Researcher: The target is PTS sugar transporter subunit IIA from Coriobacteriales: MVGFVLTGHGEFAPGLASALDLFAGPQENFDVVPFDVRRAGEYPHLISGAIATMREHTDGVLVMCDLIGGTPYYQSMRASAMMPDVRVVAGANLPMVIETVFTRNANASATPDSLVTVALDAGKSGVESRLAS

The starting design is a 92-residue minibinder: QRYYRASGDFQERLRRERESRSPAEDRALFLILLRYFLHRIRRKIDRARELASRGGRSRRDRAALARTLSQLRTLRGALGSFIRSYARRAAQ

How does it sit?

Modeller: In binder helix 1, F10 and L14 lie against the target's P14–D21 stretch, and R18 pairs with target D21. Helix 2 lays L29, I32, L33 and F37 across a hydrophobic target patch of L22, F23, I98 and F102, while its R40, K44 and R47 face the target's acidic E99 and D121. All structures and binding changes here are computed predictions, not measurements.

Researcher: With that as the baseline, what do the substitutions F37→K and R47→H do?

Modeller: F37 rests on target I98, E99 and F102, and R47 forms a salt bridge with D121. Predicted binding is greatly reduced, and no reliable pose emerges. A charge on the hydrophobic patch and the loss of an ion pair could both contribute.

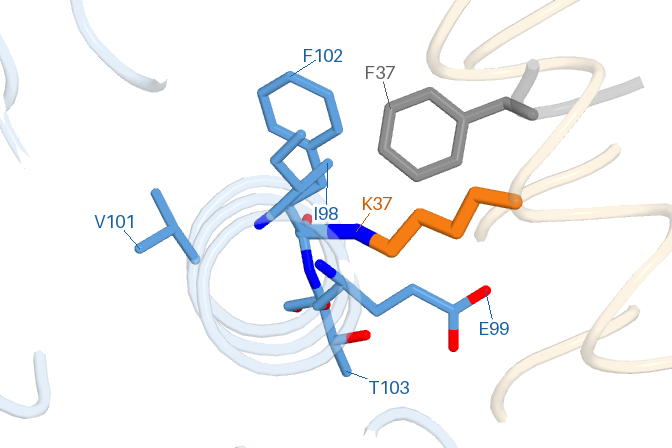
F37→K near target I98, E99 and F102, with the old side chain gray, the new one orange and target residues blue. Each close-up shows one of several predicted models, with close polar atoms joined by dashes; the discussion ignores those that don't recur across predictions.

Researcher: And Y36→F with K44→V?

Modeller: Y36 grazes target P95 and G126, while K44 pairs with E99. Predicted affinity falls sharply, leaving the placement uncertain. Removing the tyrosine hydroxyl or the lysine charge may weaken the match to this acidic surface.

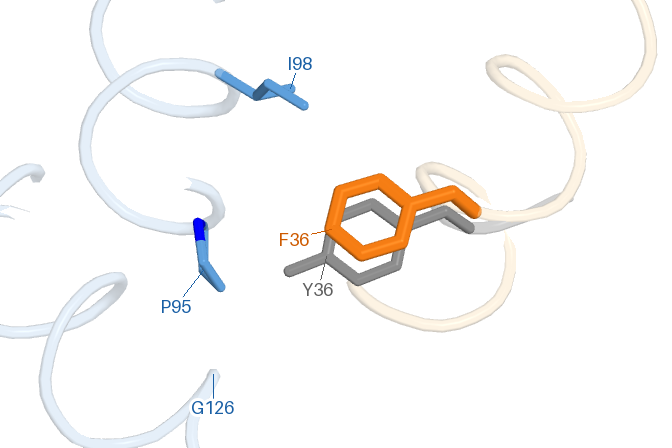
Y36→F, overlaid on the baseline pose, near target P95, I98 and G126.

Researcher: What about F10→Y, Q11→E, L29→E and L33→S?

Modeller: F10 touches target P14, A17 and V32, Q11 has no steady partner, and both leucines cover the patch around target F23. The predicted loss is large, with no dependable pose. Polar replacements for the leucines probably cover that patch poorly, though their effect is not isolated.

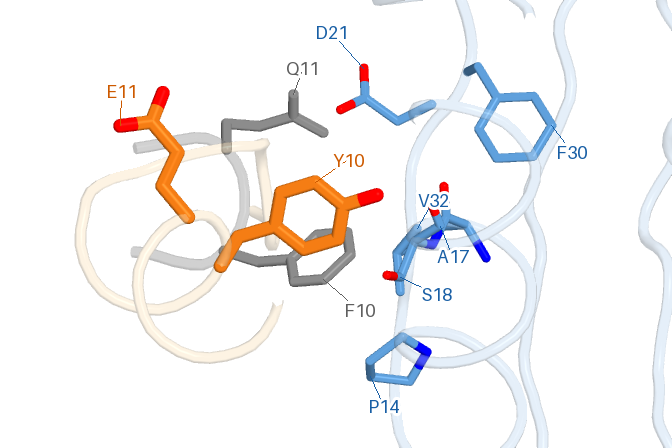
F10→Y and Q11→E near target P14, A17 and V32.

Researcher: How do D26→N and L29→F fare?

Modeller: D26 makes no lasting contact, and L29 sits on target L22 and F23. Predicted binding is improved, making this design the baseline. F29 keeps both partners, N26 stays free, and binder H39 gains target L131. Either the larger ring or the removed negative charge might help.

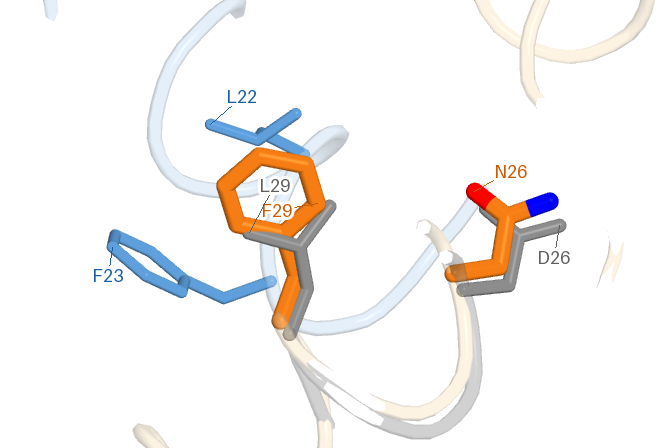
L29→F and D26→N with target L22 and F23.

Researcher: What follows from R5→H, R13→V, R40→H and K44→E?

Modeller: R5 and R13 lack steady contacts. R40 and K44 pair with target E99, and R40 hydrogen-bonds to S125. The design is predicted to bind far more weakly and cannot be placed reliably. It sheds positive charge, and glutamate may repel target E99.

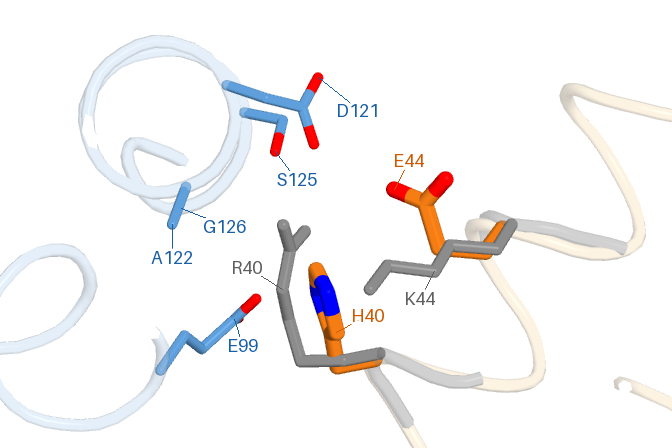
R40→H and K44→E, overlaid on the baseline pose, near target E99, D121 and S125.

Researcher: And L33→V with D46→E?

Modeller: L33 contacts target F23, A24, I98 and F102, while D46 skims S133. Predicted affinity falls. V33 retains only F23 and I98, suggesting that the shorter side chain costs more than binder E46 recovers through a new salt bridge to target R130.

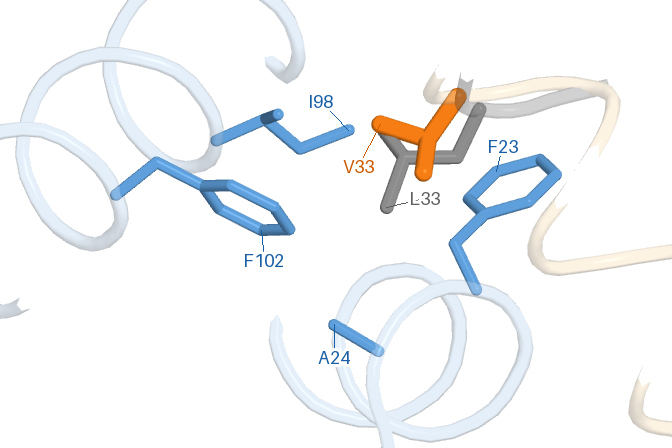
L33→V among target F23, A24, I98 and F102.

Researcher: What do Q1→S, Y3→M, A6→L and F29→P do?

Modeller: Q1 and A6 have no regular partners, Y3 brushes target L46, and F29 covers L22 and F23. Predicted binding is essentially unchanged, so the baseline stays. M3 settles against target L46, L6 grazes P34, and P29 keeps the ring's partners. Proline usually disrupts helices but may be tolerated this early in one.

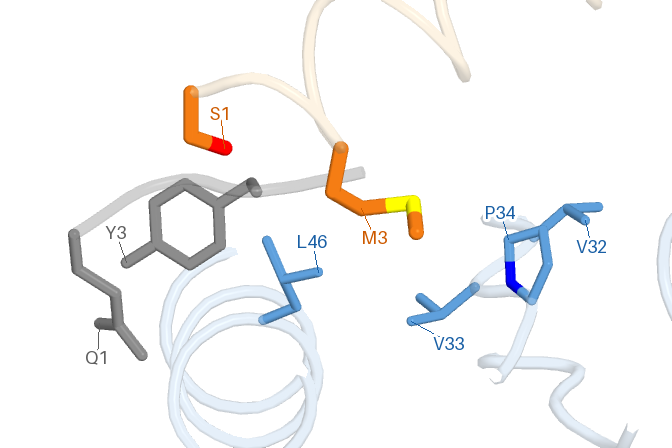
Y3→M and Q1→S, with the old binder overlaid on the new pose, near target V32, P34 and L46.

Researcher: How about R5→F and R40→H?

Modeller: R5 is unengaged, whereas R40 holds target E99 and S125. The pair is computed to be strongly unfavorable. F5 meets target R39 and H40 hydrogen-bonds to E99, but the arginine's salt bridge and hydrogen bonds to S125 disappear. Shorter, mostly neutral histidine seems a poor substitute there.

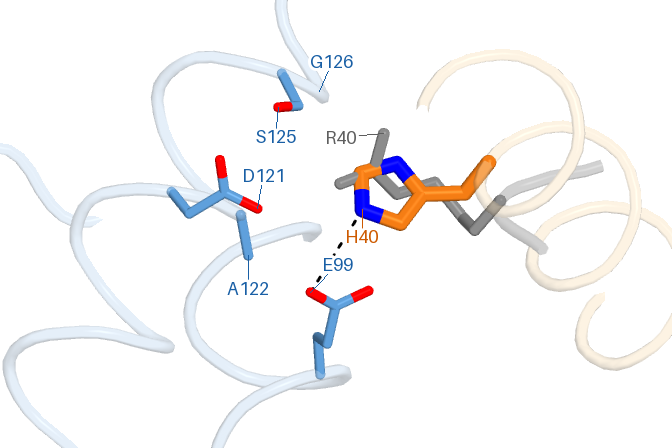
R40→H near target E99, D121 and S125.

Researcher: And Y3→F with R5→H?

Modeller: Y3 only skims target L46, and R5 holds nothing steadily. Predicted affinity stays about level, and the baseline is kept. Both new residues make glancing contacts around target D31, probably too marginal to matter.

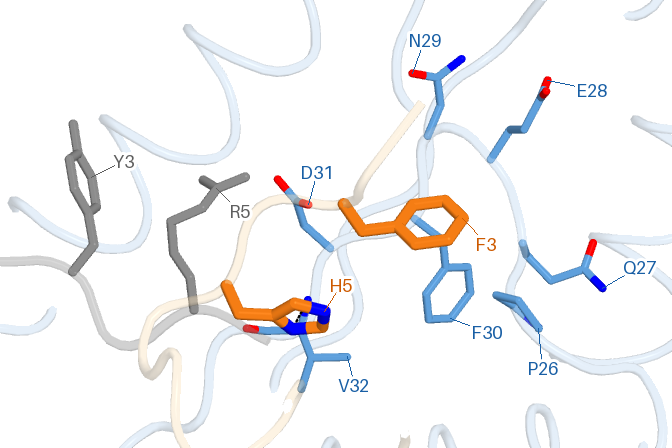
Y3→F and R5→H, with the old binder overlaid on the new pose, near target N29, D31 and V32.

Researcher: What happens with A6→M and R18→F?

Modeller: A6 has no stable contact, while R18 lies against target P26 and pairs with D21. There is a large predicted loss and no trustworthy pose. Phenylalanine cannot make that salt bridge, a plausible cause.

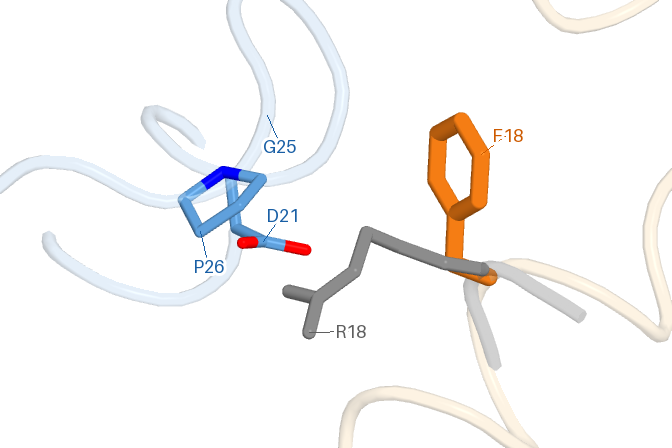
R18→F, overlaid on the baseline pose, near target D21, G25 and P26.

Researcher: What about Y4→I and H39→Y?

Modeller: Y4 rests on target L46, and H39 hydrogen-bonds to E128 and touches L131. Predicted binding is reduced. Y39 bonds to target E128 and R130, but I4 disengages and binder K44 loses its bridge to E99. Those losses may outweigh the added bonding.

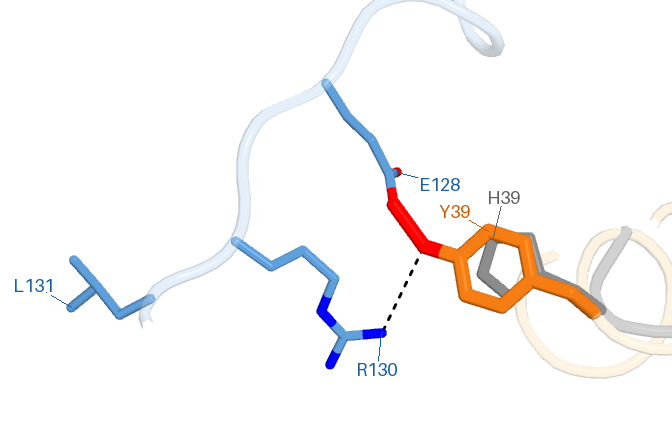
H39→Y near target E128, R130 and L131.

Researcher: And R2→A with I32→R?

Modeller: R2 lacks a steady partner, and I32 leans on target F23. Predicted affinity drops steeply, with no well-defined placement. Forcing a charge against the hydrophobic patch is the likelier problem.

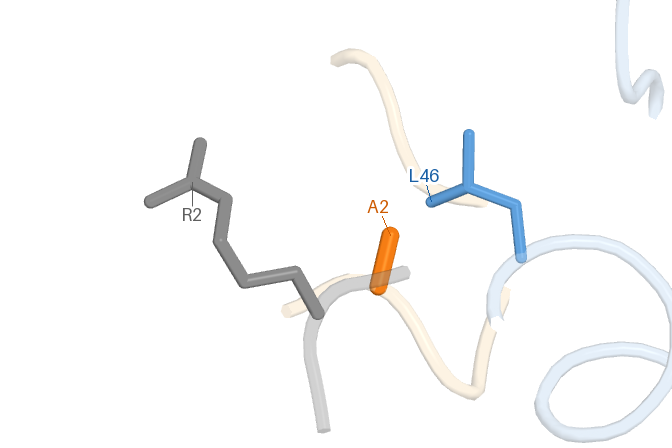
R2→A with target L46.

Researcher: How do Y3→F, L14→R, E17→R and F29→L fare?

Modeller: Y3 grazes target L46 and E17 grazes S18. L14 contacts target S18 and D21, and F29 covers L22 and F23. The predicted gain is large, and this becomes the baseline. In a shifted pose, R14 hydrogen-bonds to the target's P14 backbone and L29 retains L22 and F23, while F3 and R17 touch only lightly. Binder Y36 gains target P95 and E99, and R40 bridges to D121. Added positive charge near target D21 may help, but no single substitution can take the credit.

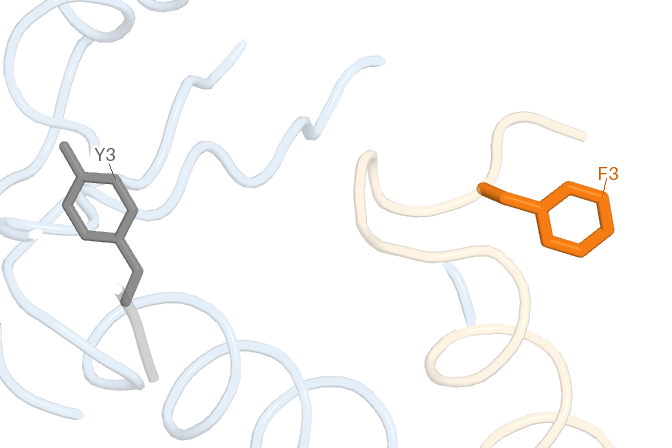
Y3→F, with the old binder overlaid on the new pose and no target residue close enough to draw.

Researcher: What do F10→L and S81→A do?

Modeller: F10 sits on target P14, and S81, in binder helix 3, meets target N105 and A106. The design is predicted to bind much more weakly. L10 keeps P14, but A81 disengages, the pose moves, and binder R40 loses target D121. Either smaller side chain could unsettle the fit.

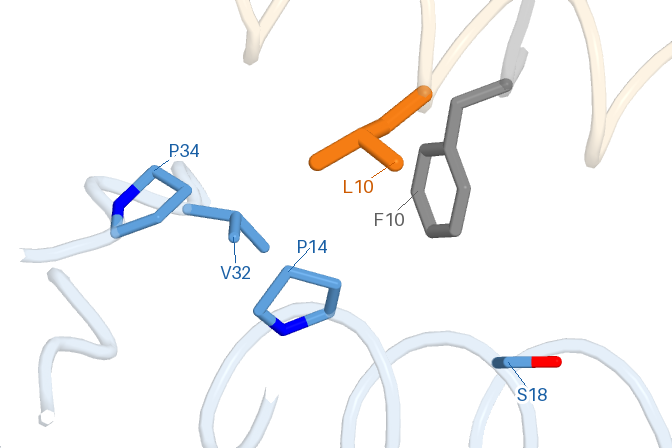
F10→L near target P14, S18 and V32.

Researcher: And Y4→W, Y36→N, R40→Y and R89→H?

Modeller: Y4 now touches target A17 and V32, and Y36 rests on P95 and hydrogen-bonds to E99. R40 bridges to target E99 and D121, and R89 bonds to the backbone of F23 and A24. Predicted binding is severely reduced, without a credible pose. Disturbing these polar links together probably contributes.

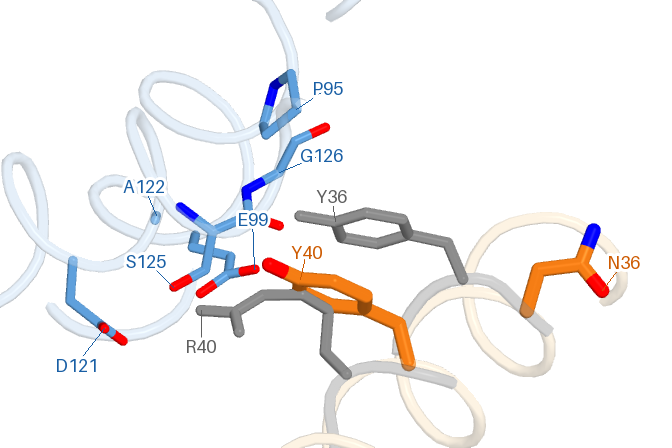
R40→Y and Y36→N, overlaid on the baseline pose, near target P95, E99 and D121.

Researcher: What about R14→L with R27→L?

Modeller: R14 bonds to the target's P14 backbone and touches A17, S18 and D21, while R27 has no regular partner. Predicted affinity rises, and both substitutions enter the baseline. L14 rests on target S18 and D21, and L27 stays free. Binder R17 now hydrogen-bonds to S18 and pairs with D21, perhaps because a neighboring arginine no longer competes with it.

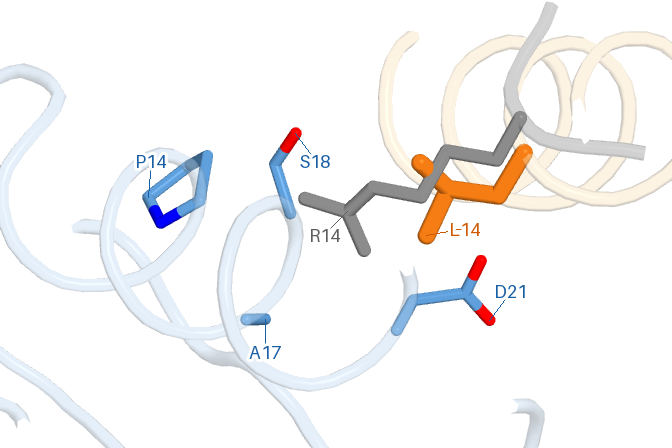
R14→L near target P14, A17, S18 and D21.

Researcher: How do R18→M and F37→R fare?

Modeller: R18 pairs with target D21 and touches P26, while F37 contacts I98. The combination is computed to be highly unfavorable. R37 gains a salt bridge to target E99 and M18 still packs, but neither M18 nor binder R17 forms an ion pair with D21. That loss, or charge beside the hydrophobic patch, may be responsible.

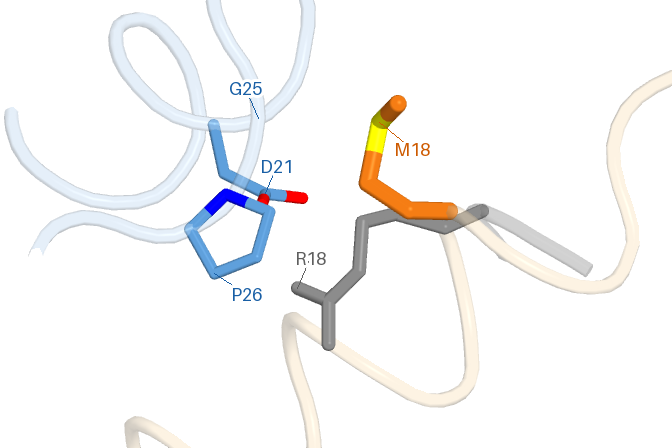
R18→M near target D21, G25 and P26.

Researcher: And R18→V with A78→L?

Modeller: R18 holds target D21 and P26, and A78 sits against F102. Predicted affinity falls a long way. L78 adds contact with target E99, but V18 scarcely reaches the surface, and binder R17 again loses its bridge. Leaving target D21 without these partners is a likely cause, though the bulkier leucine may also matter.

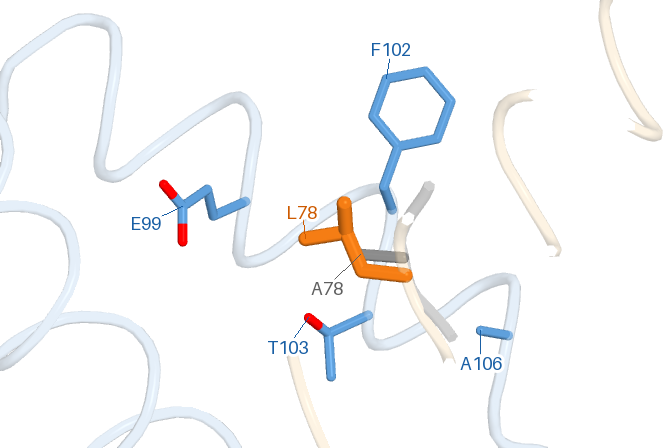
A78→L near target E99, F102 and T103.

Researcher: Which design comes out best?

Modeller: The one carrying Y3→F, E17→R, D26→N and R27→L, with positions 14 and 29 back at leucine. It has a confidently modelled interface and is predicted to bind far more tightly than the start: QRFYRASGDFQERLRRRRESRSPAENLALFLILLRYFLHRIRRKIDRARELASRGGRSRRDRAALARTLSQLRTLRGALGSFIRSYARRAAQ

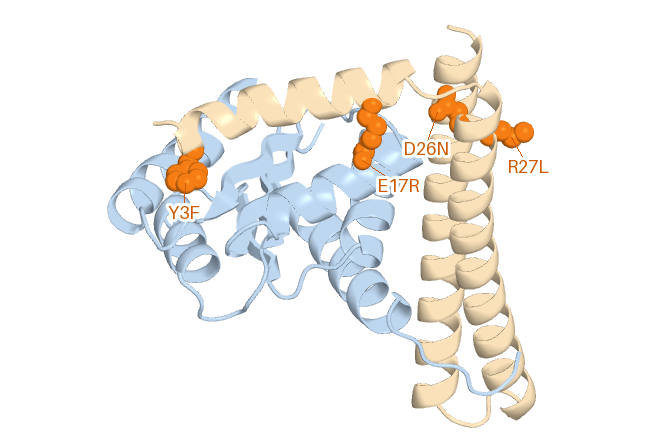
The final complex, with the target pale blue, the binder pale orange and side chains that differ from the start as orange spheres.

Researcher: What does this target want from a binder?

Modeller: The predictions favor a hydrophobic center flanked by positive charge, although the grouped substitutions make each position's role an inference. Binder L29, I32, L33 and F37 cover target L22, F23 and I98, with position 29 accepting several nonpolar shapes. On one side, F10 and L14 supply packing while R17 and R18 pair with target D21. On the other, R40 and K44 meet the target's E99–D121 acidic pair, Y36 hydrogen-bonds to E99, and H39 and R43 engage E128. Helix 3 sets A78, S81 and F82 around target F102, with R89 bonding to the A24 backbone.

The predictions argue against charged or polar residues in the center, a shorter side chain at binder position 33, and replacing the arginine at 18 or 40. New contacts elsewhere, even salt bridges, do not make up for those changes in these designs.